User: Here are a target, the Pseudomonas DNA replication and repair protein RuvA (possibly one domain of it), and an antibody Fv.

Target: MNVVSLQPLRDSSQLISVLAGTAAGGFPSPAADYYEPPISLDELLNIRAPHVWIVRVQGESMRDAGIYDGGILIVDRSIAARTGQIVLAYVDNQPLVKRLAKAPDDRWLLESAHPNYKTITPDQYGSIDVFGVVTWDLTKHVC

Starting design: VH: QVQLQESGPGLVKPSETLSLTCTVSGSSLSRNDIHWVRQPPGKGLEGLGVIKGNGSTKYNSALMSRVTISKDNSKSQVSLKMSSLTAADTAVYYCARFKKFTSDNVWGQGTTVTVSS VL: DIQMTQSPSSLSASLGDRVTISCSASQGIEFMLNWYQQKPDGTVKLLIYYALDLSSGVPSRFSGSGSGTDYTLTISSLQPEDIATYYCQQYRSTLVTFGGGTKLEIK

Predicted structure:
Amino acid sequence: MNVVSLQPLRDSSQLISVLAGTAAGGFPSPAADYYEPPISLDELLNIRAPHVWIVRVQGESMRDAGIYDGGILIVDRSIAARTGQIVLAYVDNQPLVKRLAKAPDDRWLLESAHPNYKTITPDQYGSIDVFGVVTWDLTKHVC
Amino acid sequence: QVQLQESGPGLVKPSETLSLTCTVSGSSLSRNDIHWVRQPPGKGLEGLGVIKGNGSTKYNSALMSRVTISKDNSKSQVSLKMSSLTAADTAVYYCARFKKFTSDNVWGQGTTVTVSS
Amino acid sequence: DIQMTQSPSSLSASLGDRVTISCSASQGIEFMLNWYQQKPDGTVKLLIYYALDLSSGVPSRFSGSGSGTDYTLTISSLQPEDIATYYCQQYRSTLVTFGGGTKLEIK
């Protein structure tokens, strides 16, 4: 999955109304208030400048992980990369979004989340630099 | 932890070829890009070139006719050769490994090379 | 090769002053820029990496900013130990290149 743009995320203090409700455990309490105090998107997305970046992506290689063409990703550079995480990585100086796995020799594999896209193996890249871990994706449904 | 150590002659005559070695420990050469950087006395830092983990090289365009960088993966050594030395090539020479997105940059201690008759 | 133009070449400031040093690249470098401090004894220390990020153990009075071709190192309140020469370095291209340096002196 290719990167279209990459920039630091600016802080915001704007509060967003949250509608309360839970499917967990069945029914709302009779005394339940369906409205909760407003929340900042900074708090919801766990944004910490300067380690948090916004990334625009294109392509289909991560579709089965819920990341779609034209999607927006929140990437946190402070999180240590581990097997199983979706990351932004520079492979031969090209930015890609993939899932991390480990080869038997402890080098990174870059897995796709789409049947038509192959895993990038250590024999296929000269250099790899993990930029950060994808924590959120945002998909816009209104043009 | 990755460590780099330069070695080679401290004194070389004009017109000769400089040969320096960078010994890399704590990681394989195939996983690292190794750079050569120098600093002439009282002057700034100058990148000379790089050898990538896959063995490809890139050289400073002002020096590319005189500079060759090679490596021996089995000895974990990177070599710098620079031909046609002049007094202007007197400098401290470093090998270094840079990372793109972390502070994990490693420099050798540097080796002083004097070009004098 | 990507040319790095650093200014000023020398700077004199008083203790407590806010100091800025500029670095301009001949093409966009996408935040792939380091700032180094070289003390008079020759010791080189990484201050800022990836244009914006403070290296471990570096005092918080140091900060980096910029984007595209233009980047800045800022010292918010100059201290005596900040006497040094400062270099920017791009690593966007395979071949790294450095700015010409800024010699910082205290009045």

How does the design sit?

Model: VH F101 in CDR-H3 lies against target Y90, D129, V130 and F131, while its backbone hydrogen-bonds to R77. VH K100 reaches N93 and D129. VL F31, Y50 and L52 gather around target W53, VL M32 meets Y90, and VL D53 forms a salt bridge with R77. All structures and binding changes here are computed predictions, not measurements. Numbering is sequential along each chain, and residues without a VH or VL label are the target's.

User: The first step is VH R31E/VL Y50F. The arginine hydrogen-bonds to the D105 backbone, and the tyrosine contacts W53, R77 and F131. Does predicted affinity rise or fall?

Model: It rises, making this the incumbent. VH E31 has no stable partner, VL F50 keeps all three contacts, and VL R92 and T94 gain hydrogen bonds to N93. The hydroxyl seems dispensable, but neither edit can be credited alone.

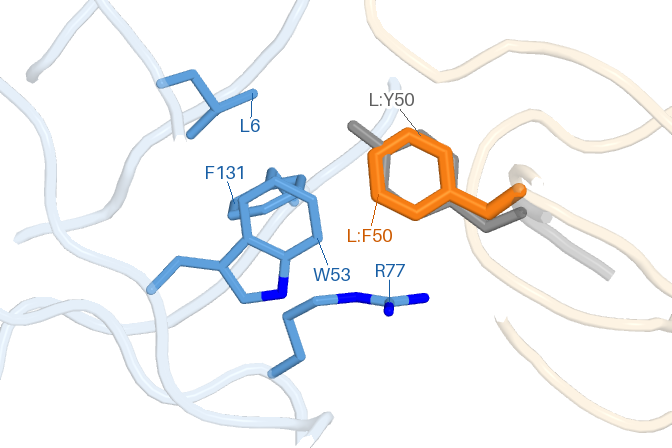
VL Y50F near W53, R77 and F131, with the old side chain gray, the new one orange and target residues blue. Only one of the repeated predictions is pictured each time, with dashes for its possible hydrogen bonds; only those that persist from model to model count as bonds in the text.

User: Classify the predicted effect of VH K52L/VH K100R/VL F50W on binding. VH K52 grazes D92 and S127, VH K100 engages N93 and D129, and VL F50 meets W53, R77 and F131.

Model: Greatly decreased, with no reliable placement on the target. Enlarging two contact residues may crowd the interface, though the cause isn't isolated.

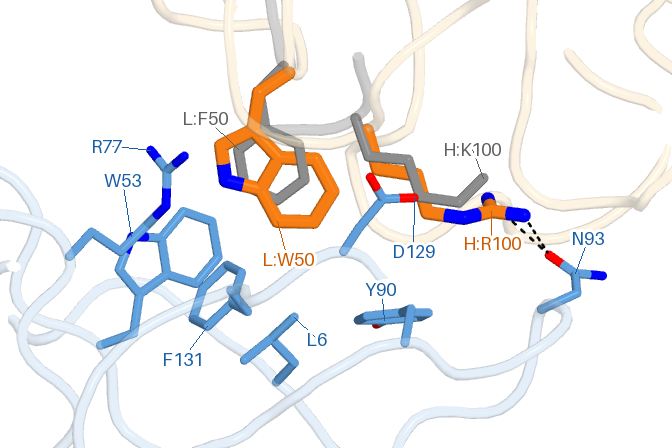
VL F50W and VH K100R with W53, R77, N93, D129 and F131.

User: Might VH F101M/VL Y49V be expected to bind more poorly? VH F101 sits against Y90 and D129 through F131; framework residue VL Y49 only brushes R77.

Model: Yes, much poorer binding is expected, and no convincing complex emerges. Flexible methionine may be a poor substitute for a flat ring, but the framework edit could also matter.

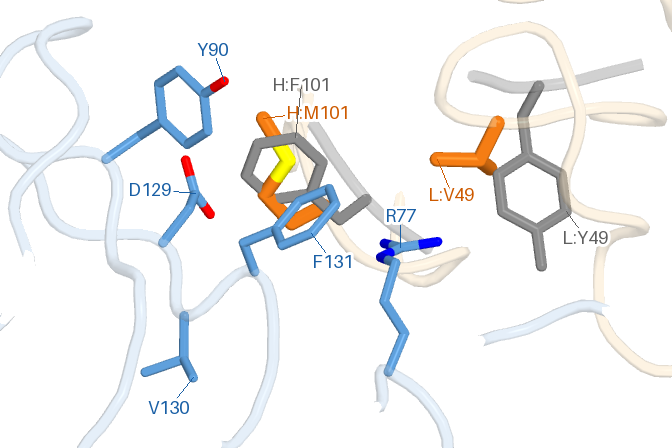
VH F101M and VL Y49V with R77, Y90, D129 and F131.

User: Tell me if VL L52H/VL R92L compromises predicted binding. The leucine rests on W53, and the arginine hydrogen-bonds to the N93 backbone.

Model: No, it is about the same, so the incumbent stays. Both contacts fade, while VH E31 meets R107, VH D33 hydrogen-bonds to S127, and VH G53 makes a backbone hydrogen bond with G126. These gains may offset the losses.

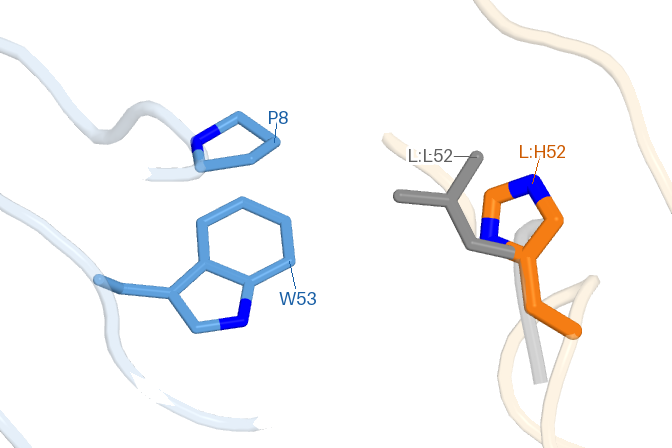
VL L52H beside P8 and W53.

User: Does VH F101Y/VL F50L gain or lose affinity in the model? Both old rings contact F131, with VH F101 also on Y90 and VL F50 on W53.

Model: It loses a great deal, and its position becomes uncertain. The added hydroxyl may not fit, or leucine may cover W53 and F131 too poorly.

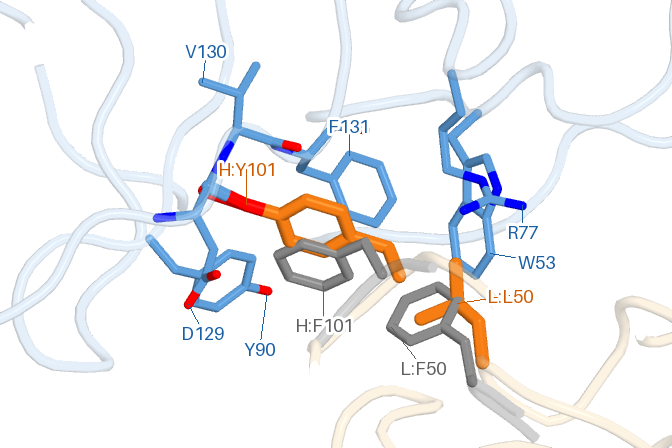
VH F101Y and VL F50L among W53, R77, Y90 and F131.

User: How would you classify VH D33W/VL Y49W/VL S93A? The old residues only skim S127, R77 and N93, respectively.

Model: Predicted binding is essentially unchanged, and the incumbent stands. VH W33 lies against D92 and N93, while the VL replacements remain marginal contacts. VH K100 and VL R92 add contacts with N93, but VH N54 leaves G126 and VH F101 loses its bond to R77, suggesting an even trade.

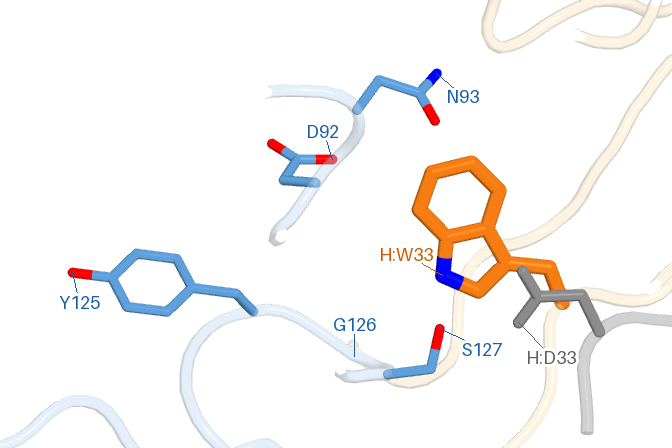
VH D33W near D92, N93 and S127.

User: Might VH S30P/VL F31R be expected to weaken binding? The serine has no lasting contact; the phenylalanine covers P8 and W53.

Model: No; it should bind better, and it becomes the incumbent. VH P30 brushes R107 and G126, VL R31 keeps W53, and VH K100 gains a backbone hydrogen bond to D129. VH F101 loses V130 and VL L52 loses W53. Proline may steady CDR-H1, and arginine can stack on tryptophan, but their contributions aren't separable.

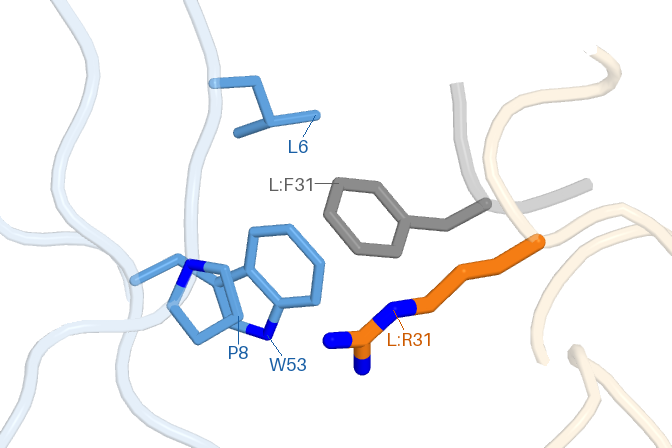
VL F31R beside L6, P8 and W53.

User: Does VL M32Q/VL D53Y compromise modelled binding? The methionine contacts Y90, and the aspartate pairs with R77.

Model: Yes, it is predicted to weaken. VL Q32 hardly reaches Y90. VL Y53 hydrogen-bonds to W53, R77 and the P50 backbone, but the salt bridge is gone and VL F50 loses R77. The new bonds apparently don't compensate for the lost charge pairing and packing.

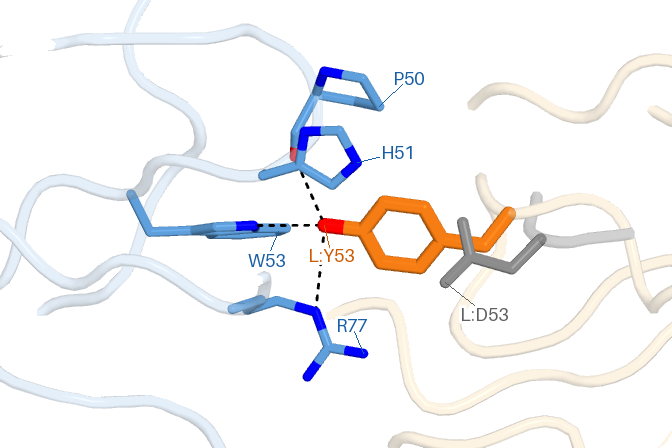
VL D53Y with P50, H51, W53 and R77.

User: Is VL Y49Q/VL R92Y predicted to gain or lose affinity? VL Y49 skims R77, and VL R92 bonds to the N93 backbone.

Model: It loses heavily, with no dependable docking. Both positions tolerated other replacements earlier, and these modest contacts don't explain so large a drop.

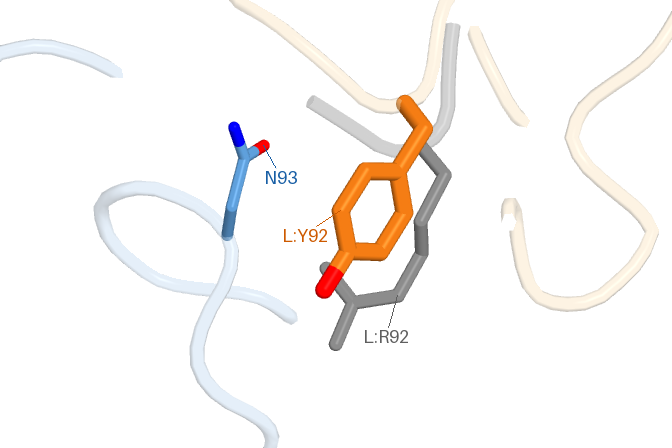
VL R92Y beside N93.

User: Classify VH E31R/VH F101L/VL F50W. VH E31 now rests on R107, VH F101 contacts R77, Y90, D129 and F131, and VL F50 contacts W53, R77 and F131.

Model: Predicted binding is sharply decreased, and no clear binding mode remains. Both central rings change, and the restored arginine could repel R107, so several causes are possible.

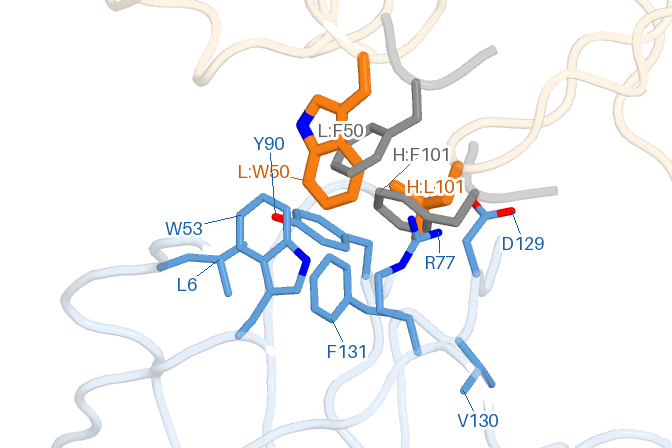
VH F101L and VL F50W with W53, R77, Y90 and F131.

User: Would you expect VH F101L/VL E30N to bind more poorly? VH F101 has those same contacts, and VL E30 just grazes Y90.

Model: Yes, far poorer binding is expected, again without a trustworthy pose. Since the VL contact is marginal, suspicion falls on VH L101, which is hydrophobic but lacks an aromatic face for Y90 and F131.

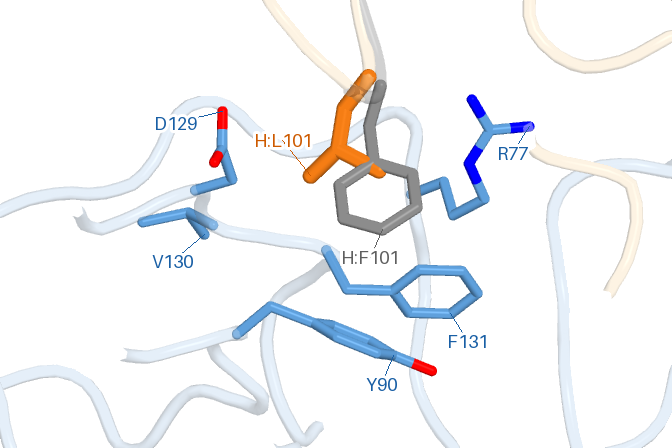
VH F101L, laid onto the earlier design's pose, with Y90, D129 and F131.

User: Tell me whether VH N54S/VL D53L compromises predicted binding. The asparagine lies against G126, and the aspartate bridges to R77.

Model: Yes, it does. VH S54 only brushes Q124 and G126, and VL L53 scarcely meets R77. VH K100 gains Y90, but VL F50 again loses R77, suggesting that the aspartate helps position that arginine.

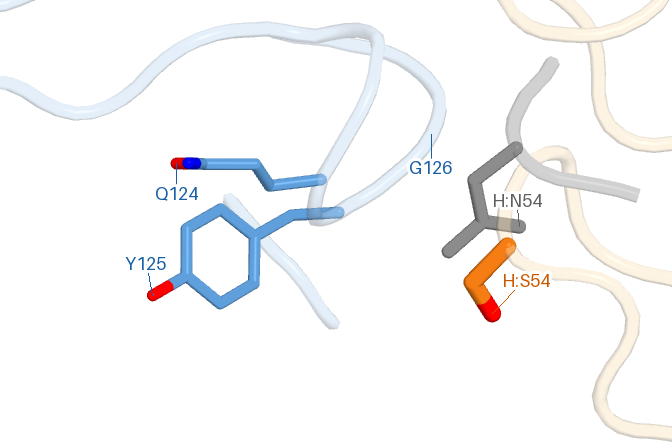
VH N54S near Q124, Y125 and G126.

User: Does VH G53H/VH N54T gain or lose computed affinity? The glycine grazes G126, and the asparagine rests on it.

Model: It loses affinity in the prediction. VH H53 contacts Y125 and G126 and hydrogen-bonds to the Y125 backbone, while VH T54 only skims them. Glycine and asparagine both suit tight turns, so their replacements may strain CDR-H2.

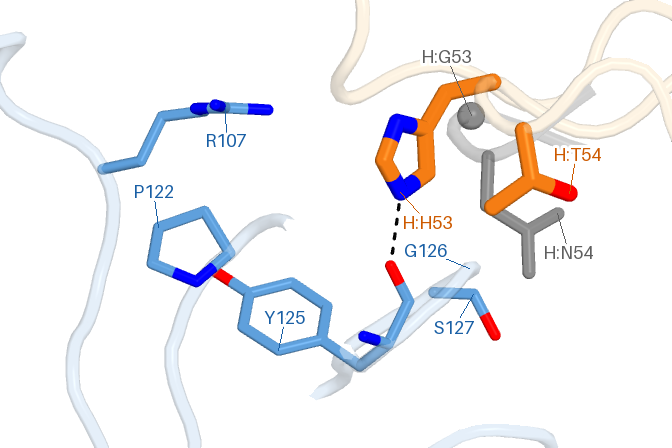
VH G53H and VH N54T with Y125, G126 and S127.

User: Classify the predicted effect of VH K52Q/VH N105H/VL S93A. VH K52 now forms a salt bridge with D92 and contacts G126, VH N105 has no regular partner, and VL S93 brushes N93.

Model: Increased, so this becomes the incumbent. VH Q52 keeps G126 without the salt bridge, VH H105 stays clear of the target, and VL A93 still brushes N93. VH N54 swaps its G126 contact for a hydrogen bond to the Y125 backbone, and VH K100 loses its backbone bond to D129. CDR-H2 may settle better, though the contacts don't clearly explain the gain.

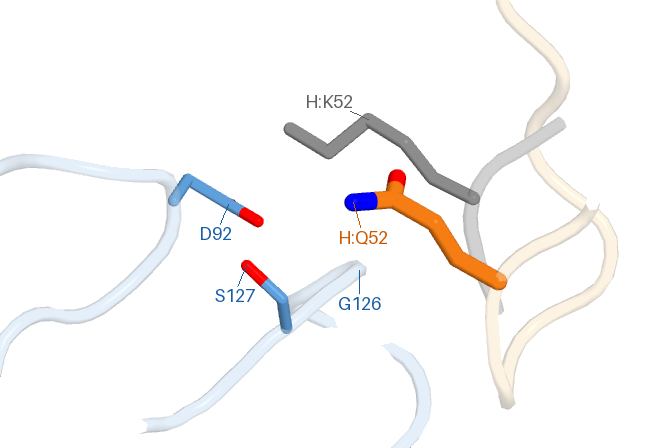
VH K52Q with D92, G126 and S127.

User: Might VL F50W/VL D53H be expected to bind more poorly? The phenylalanine meets W53, R77 and F131, and the aspartate pairs with R77.

Model: Yes, poorer binding is expected. VL W50 keeps all three partners, so tryptophan can fit here, but VL H53 makes no stable contact and VL R31 leaves W53. New CDR-H2 contacts with D123 and G126 apparently don't make up for it. The missing salt bridge is a likely cause.

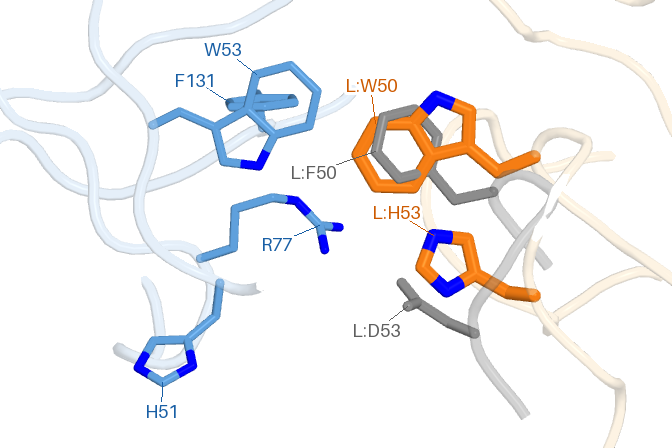
VL F50W and VL D53H with H51, W53, R77 and F131.

User: Which design is best overall?

Model: The incumbent carrying VH S30P/R31E/K52Q/N105H and VL F31R/Y50F/S93A. It is predicted to bind far better than the start, with a confidently modelled interface.

Final design: VH: QVQLQESGPGLVKPSETLSLTCTVSGSSLPENDIHWVRQPPGKGLEGLGVIQGNGSTKYNSALMSRVTISKDNSKSQVSLKMSSLTAADTAVYYCARFKKFTSDHVWGQGTTVTVSS VL: DIQMTQSPSSLSASLGDRVTISCSASQGIERMLNWYQQKPDGTVKLLIYFALDLSSGVPSRFSGSGSGTDYTLTISSLQPEDIATYYCQQYRATLVTFGGGTKLEIK

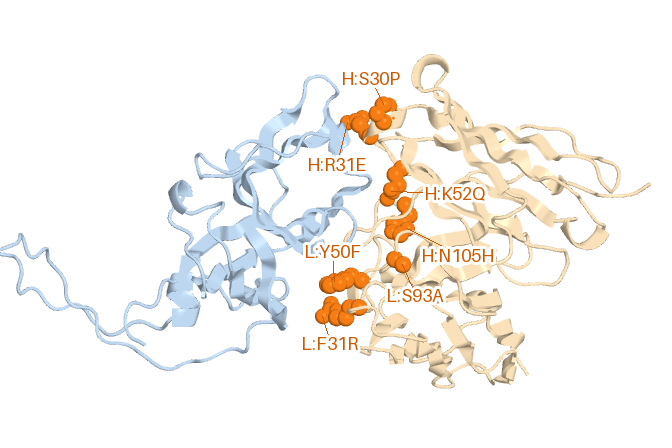
The whole final complex, with the target pale blue, the binder pale orange and side chains that differ from the start as orange spheres.

User: What does this target want from a binder?

Model: The predictions favor two aromatic rings and a charge pair: phenylalanine at VH 101 against Y90, D129 and F131, phenylalanine at VL 50 against W53, R77 and F131, and aspartate at VL 53 opposite R77. Around them, the favored design has VL R31 on W53 despite the nearby positive charge of R77, VL M32 on Y90, and VH P30 on R107. Hydrogen-bonding side chains at VH K100, VL R92 and VL T94 meet N93, while VH Q52 and N54 meet G126 and Y125.

They argue against replacing VH F101, since every such variant loses a reliable pose, and against replacing VL D53 or VH N54, which always comes with weaker predicted binding. Those edits all had companions, so the individual roles remain inferences. Added contacts alone aren't enough, especially when they cost the salt bridge to R77.